An exposed β-strand poses a chemical problem for a binder. Its backbone offers hydrogen bonds to almost any partner strand, so selectivity has to come from fitting the side chains around it. The target here was a DUF1820 family protein from Pseudomonadota, possibly a single domain of it, and the binder was an 87-residue minibinder. All structures and binding effects described here came from a prediction model, not from laboratory tests.

Target sequence: MSADDAIYRVQFKTEQHYYDLYVRHVFPADMAGFICLEGFLFHEETQVLIDPRVEKLTAEFGDVSTAFVPYHQIIRIDKVERQGESRIQNAPSSGNPKIKPFPPVL

Starting binder: SIKVLARVIFEVNNFNVQIDLNSDGTLAVEILHYDPEEDELTIYNGTVRAKDPEEFAKIISFLIETDDKDLFEQLKLAYKLAVKKAQ

This is the structural model for those sequences.
Amino acid sequence: MSADDAIYRVQFKTEQHYYDLYVRHVFPADMAGFICLEGFLFHEETQVLIDPRVEKLTAEFGDVSTAFVPYHQIIRIDKVERQGESRIQNAPSSGNPKIKPFPPVL
Amino acid sequence: SIKVLARVIFEVNNFNVQIDLNSDGTLAVEILHYDPEEDELTIYNGTVRAKDPEEFAKIISFLIETDDKDLFEQLKLAYKLAVKKAQ
């Protein structure tokens, strides 16, 4: 396998979610402070998750061309030989939120 | 069909933000805001249009009723990243 077939496991967090994603490409964004992630690798099957919002977030990454994450939110990046299962989890401090949708765009 | 051309995820202060630039030019935004004094989590979400980074940051700040300057600057940067990537 050449280096061009590399798979990366990227773990990053926000206060509300932990992200554990497999991607083909990891590189700096044009603007300082962000990492660019491309080539998201998701299985078609989804594990059972406790929070429907997290299930939706996980599934929707399959439709994303490019994601940007600040490097200070990166926990670790590993070059791996095999794809694992990408997933998003609630952070331990997550609660039951109040939901306030925006008004429709005009 | 509508595709997500770019997704920007960041946190600043007690805001957890995800911004999607869609192929139709709209911006889908989800913000989780934790208020530590009330121990309360609020989710704001929706779709907006904005012509430039300043307008985007103003619209979102208005909709979530905040004057947080760090969030304002990060919203501008996130808009720039997403739009530049899509060009």

In the starting model, binder strand 1 paired with the target around T66 and F68, and strand 4 with the target's K98 to F102 stretch. Each step edited the template, meaning the best design so far.

## Step 1: V8N

Binder V8, in strand 1, packed against target F34 and F68. With V8N, predicted affinity fell far below the template's. The model found no reliable binding arrangement, probably because a polar amide suits this aromatic surface poorly.

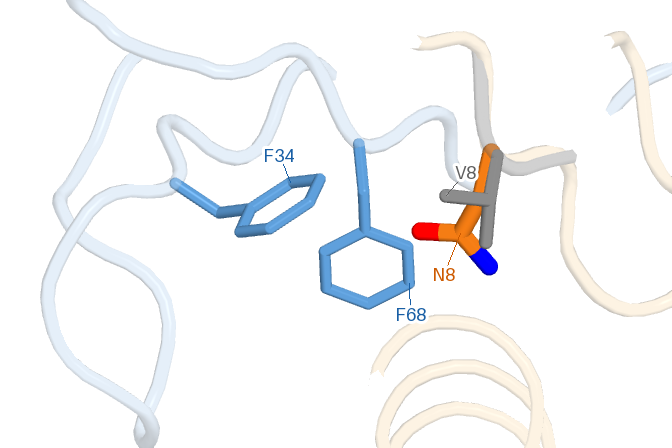
V8N laid onto the earlier pose near target F34 and F68, with the old side chain gray, the new one orange and target residues blue. In every panel, a dashed line is a polar contact in that particular model; a bond that most other predictions lack is treated as absent in the text.

## Step 2: E11D

Binder E11, in strand 1, touched target T14 and Q73 and hydrogen-bonded to the backbone of E15, close to that residue's negative charge. Compared with the template, E11D showed a predicted gain in affinity and was carried forward. Aspartate kept these interactions, including the like-charge approach, and also packed against E15. The shorter side chain may fit this loop better, though the contacts offered no clear explanation.

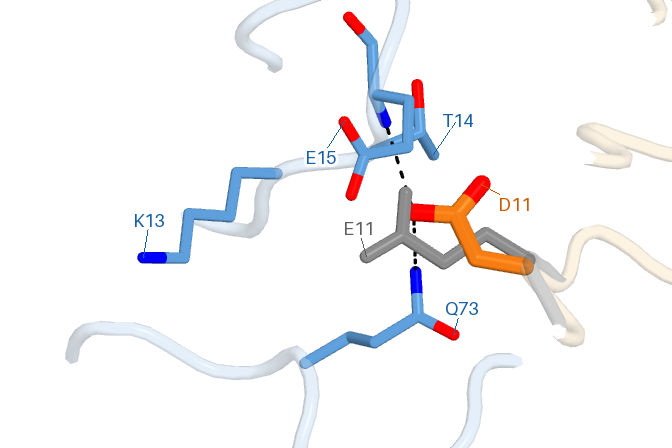
E11D beside target T14, E15 and Q73.

## Step 3: E40S

Binder E40, in strand 4, formed a salt bridge with target K98. The computed binding call for E40S was essentially unchanged, and the template stayed. Serine made no lasting contact, suggesting that the bridge contributed little, as is common when water competes for charges.

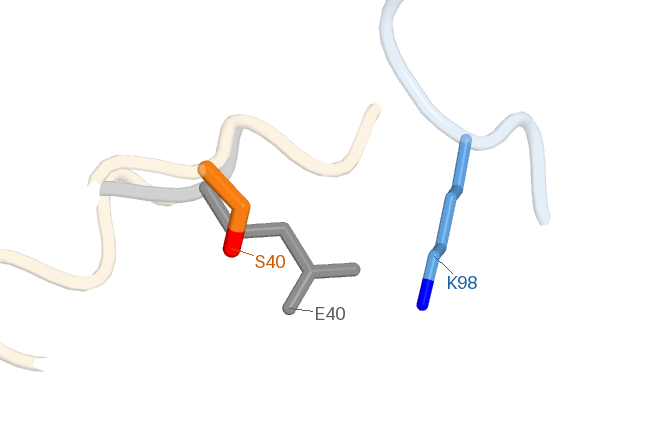
E40S near target K98.

## Step 4: I9S/L32W

Binder I9, in strand 1, packed against target F12 and Y19, while L32, in strand 3, touched target Q16. According to the model, I9S/L32W likely weakened binding greatly. Tryptophan still touched Q16, but serine kept only the backbone bond to target F68. Lost hydrophobic packing was a plausible cause, although neither edit was tested alone.

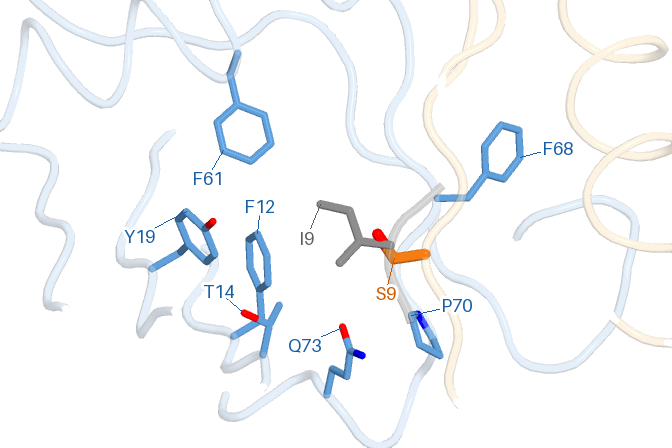
I9S among target F12, Y19, F61 and F68.

## Step 5: L63S

Binder L63, in helix 1, rested on target F102 and P103. With L63S, predicted binding persisted about unchanged, so the template stayed. Serine touched only F102, and binder I64 regained contact with that ring, perhaps compensating.

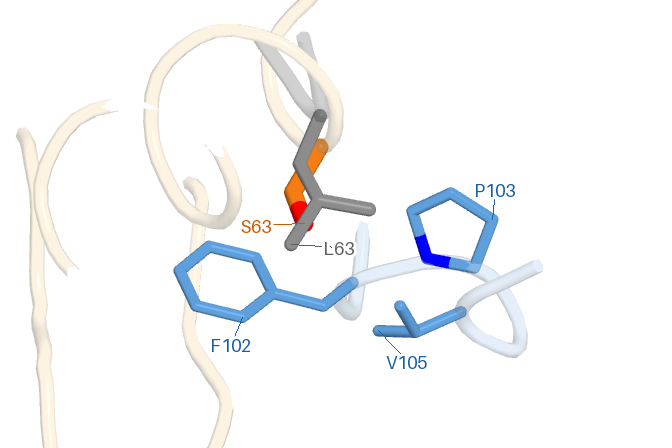
L63S near target F102 and P103.

## Step 6: R7F/F62V

Binder R7, in strand 1, lay against target F61, V64 and A67, with backbone bonds to T66 and F68. Binder F62, in helix 1, had no stable target contact. Under R7F/F62V, predicted affinity dropped sharply, and no dependable pose emerged. A rigid ring may not replace arginine's flexible chain, or shrinking F62 may have disturbed the binder's fold.

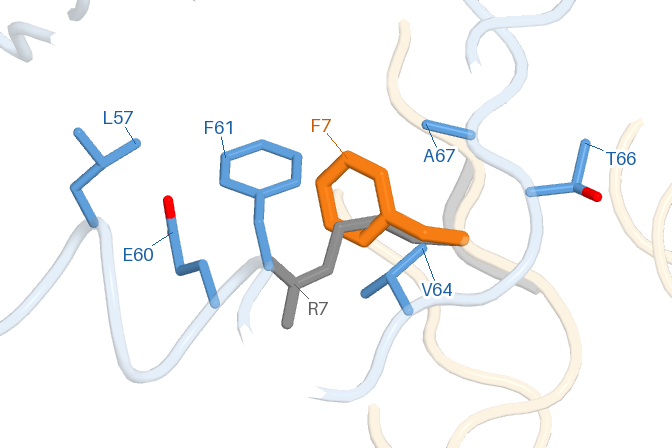
R7F near target F61, V64 and A67.

## Step 7: N45D

Binder N45, in strand 4, made backbone hydrogen bonds to target K100 and F102. Compared with the template, N45D showed no real change in predicted affinity and was not kept. The F102 bond remained, and neither small polar side chain appeared to engage the target.

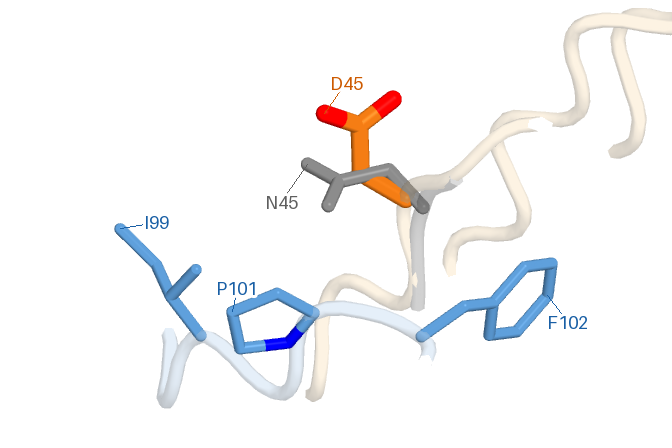
N45D near target I99, P101 and F102.

## Step 8: V4L/D11R

Binder V4, in strand 1, touched target V64 and paired with the backbone of D63 and S65, while D11 sat against target T14, E15 and Q73. The computed call for V4L/D11R was far weaker binding, and the model could not place the binder confidently. Arginine might have been expected to attract E15, but it is bulky and cannot accept hydrogen bonds as aspartate does. Leucine, less suited to strands than valine, could also have been responsible.

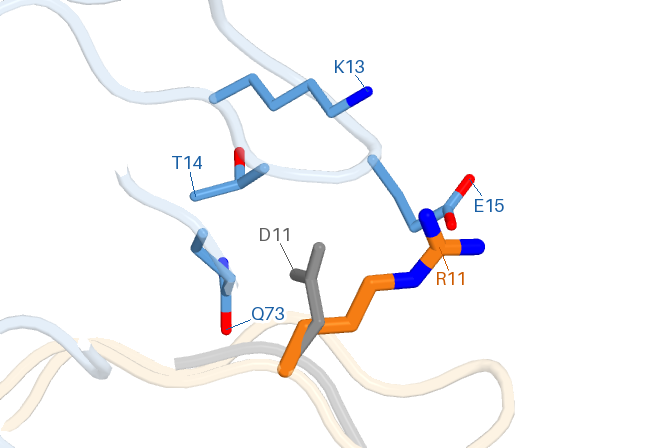
D11R laid onto the earlier pose near target T14, E15 and Q73.

## Step 9: R7V

Binder R7, which reached target F61, V64 and A67, was now edited alone. By the model's account, R7V likely diminished binding greatly. Valine preserved the backbone pairing and the V64 and A67 contacts but missed F61. Read with step 6, this suggested that the position needs a long, flexible side chain, and that hydrophobicity alone is insufficient.

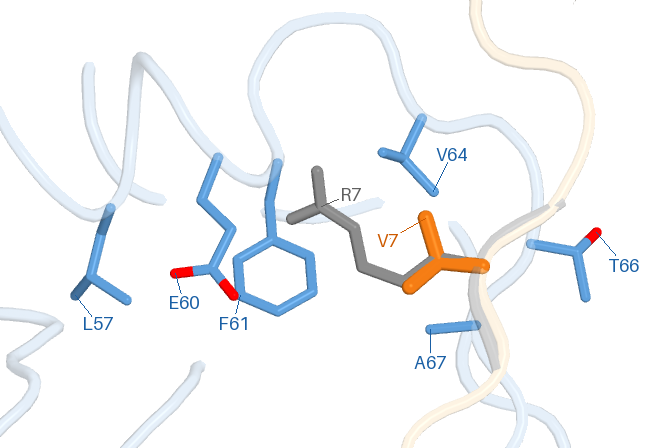
R7V near target F61, V64 and A67.

## Step 10: N16Q/L81R

Binder N16, in strand 2, touched target Q16, and L81, in helix 2, packed against target F34 and F68. With N16Q/L81R, predicted binding deteriorated severely, leaving no trustworthy pose. Placing a charge on the aromatic patch seemed the likelier cause, but the longer amide could not be excluded.

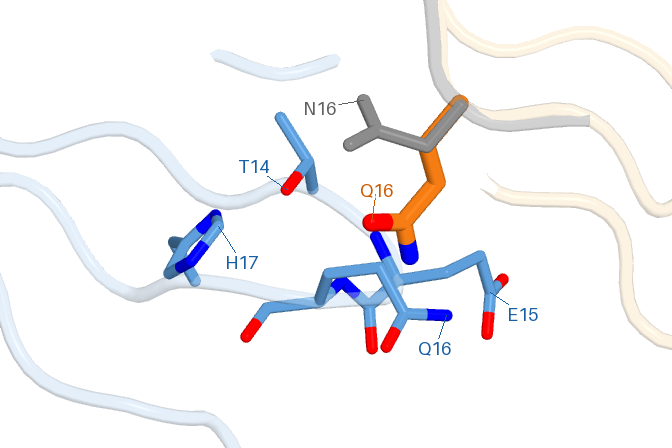
N16Q laid onto the earlier pose near target T14, Q16 and H17.

## Step 11: V8R/F10L

In strand 1, binder V8 touched target F34 and F68, and F10 lay on target P70. With V8R/F10L, predicted affinity fell steeply. The binder adopted another pose in which neither residue held onto the target. As in step 1, a polar residue at position 8 may have been unwelcome, though F10L also removed a ring from against proline.

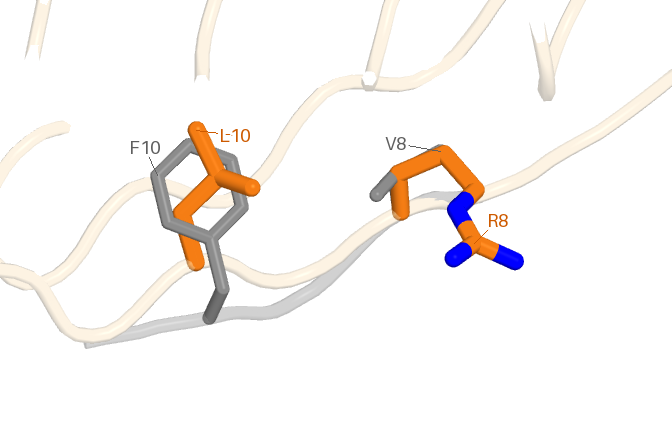
F10L and V8R, with the old binder laid onto the new pose.

## Step 12: E40S/Y44S

In strand 4, binder E40 paired with target K98, and Y44 packed against target K100. Compared with the template, E40S/Y44S showed about the same predicted affinity and was set aside. S40 lost the bridge, S44 touched target F102, and binder E65 formed a salt bridge with K100. These lysine contacts appeared replaceable.

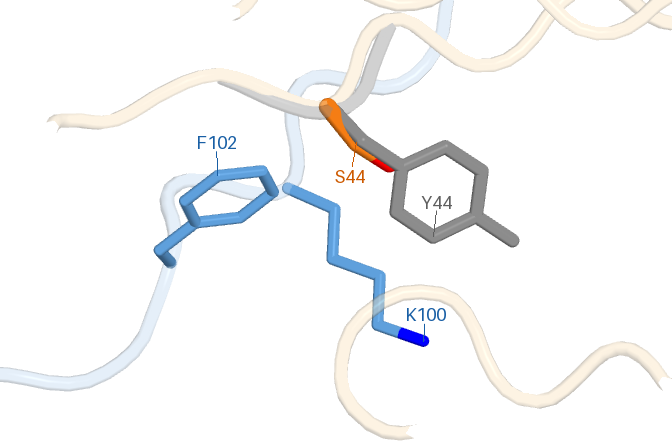
Y44S near target K100 and F102.

## Step 13: K84L

Binder K84, in helix 2, formed a salt bridge with target D30. The computed call for K84L was roughly unchanged binding, so the template stayed. Leucine made no persistent contact, implying that this charge pair was also dispensable.

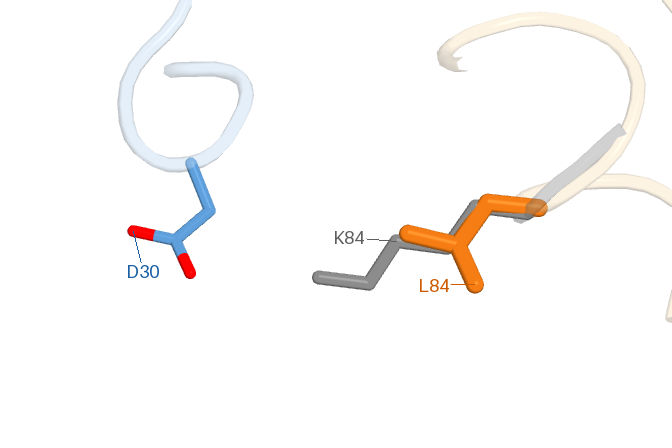
K84L near target D30.

## Step 14: N16D/N45Y

Binder N16 touched target Q16, while N45 bonded to the backbone of target K100 and F102. According to the model, N16D/N45Y likely enhanced binding, and it became the template. D16 hydrogen-bonded to target T14, H17 and the Q16 backbone, while Y45 packed against target L57, I99 and P101. The carboxylate presumably suited the loop's donors, and the ring covered nonpolar surface that asparagine and aspartate had missed. Either edit could have supplied the gain.

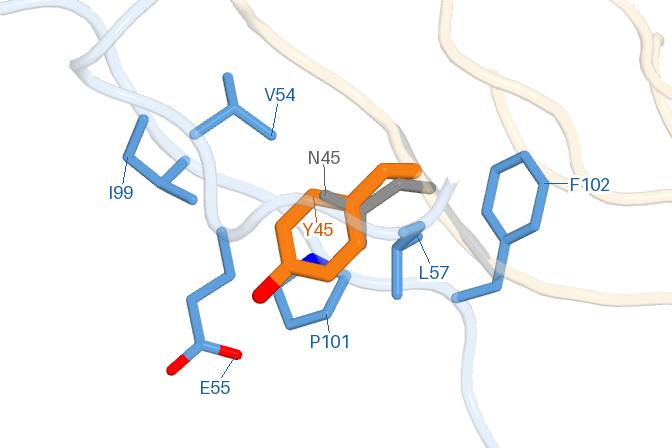
N45Y among target L57, I99 and P101.

## Step 15: F10N/Y45W

Binder F10 lay on target P70, and Y45 on target L57, I99 and P101. With F10N/Y45W, predicted binding deteriorated drastically, and no convincing complex formed. Losing the ring against proline may have mattered, as in step 11, or tryptophan may have been too large.

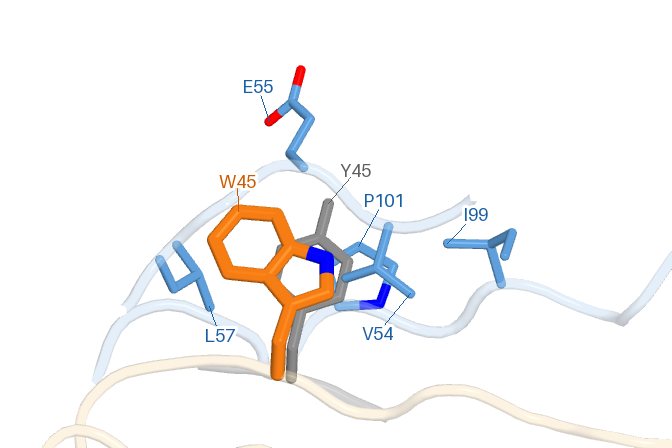
Y45W laid onto the earlier pose near target L57, I99 and P101.

## Step 16: I9Y/V48R

Binder I9 packed against target F12, Y19 and F61, and V48, in strand 4, against target F102. Under I9Y/V48R, predicted affinity diminished. Tyrosine touched F12 and V69 but lost Y19 and F61, while arginine traded F102 for a hydrogen bond to the target's P103 backbone. Binder R7 and F10 also lost packing, so the larger ring may have displaced strand 1, though V48R could share the blame.

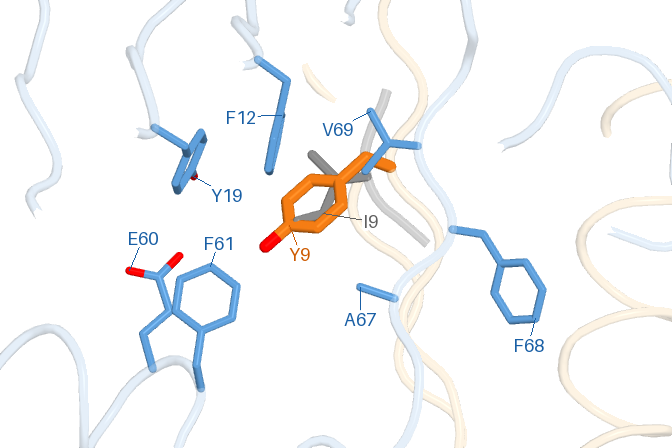
I9Y among target F12, Y19, F61 and V69.

## Step 17: E30I/F62Y

Binder E30, in strand 3, only grazed target V54, and F62 had no stable target contact. Compared with the template, E30I/F62Y showed a predicted gain in affinity and was adopted. I30 packed against target L57 and T58, and binder R7 gained a hydrogen bond to T58, while Y62 stayed off the target. Isoleucine probably suited this largely nonpolar helix face better than a carboxylate, but an indirect effect of F62Y remained possible.

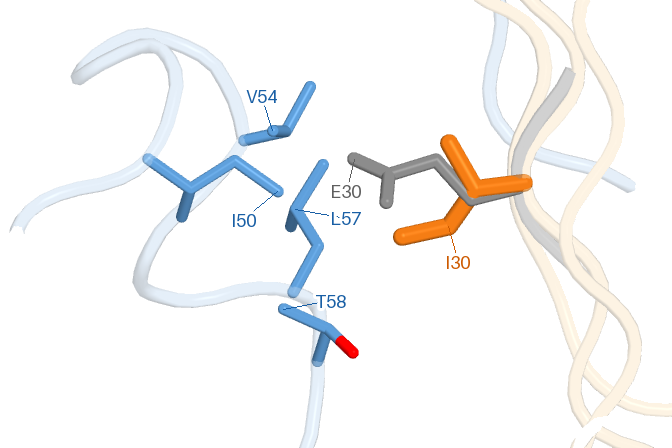
E30I near target V54, L57 and T58.

## What the target wants

The best design carried E11D/N16D/E30I/N45Y/F62Y. Its predicted binding was far better than the start's, with a confidently modelled interface.

Final binder: SIKVLARVIFDVNNFDVQIDLNSDGTLAVIILHYDPEEDELTIYYGTVRAKDPEEFAKIISYLIETDDKDLFEQLKLAYKLAVKKAQ

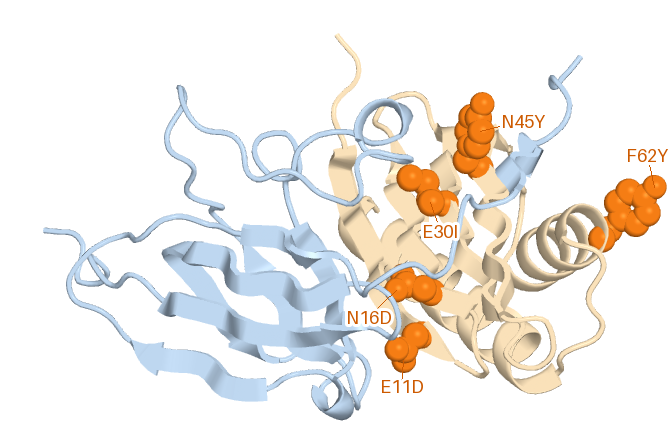
The final complex, with the target pale blue, the binder pale orange and side chains that differ from the start as orange spheres.

The predictions favored keeping both strand pairings, with binder strand 1 especially sensitive. Position 7 needed arginine's reach to target F61, and position 8 a nonpolar group against target F68. The favored designs also kept I9 among target F12, Y19 and F61, F10 on target P70, and L81 on target F34 and F68, although these were tested only in paired edits.

Aspartates at binder positions 11 and 16 suited the target's T14 to H17 stretch, while I30 and Y45 covered the surface around target L57. Only E11D earned its predicted gain in isolation. Binder positions 40, 44, 63 and 84 tolerated substitution, and the salt bridges tested mattered little. The predictions argued against putting polar or charged groups on the aromatic patches, shortening R7, or adding bulk at positions 9 and 11.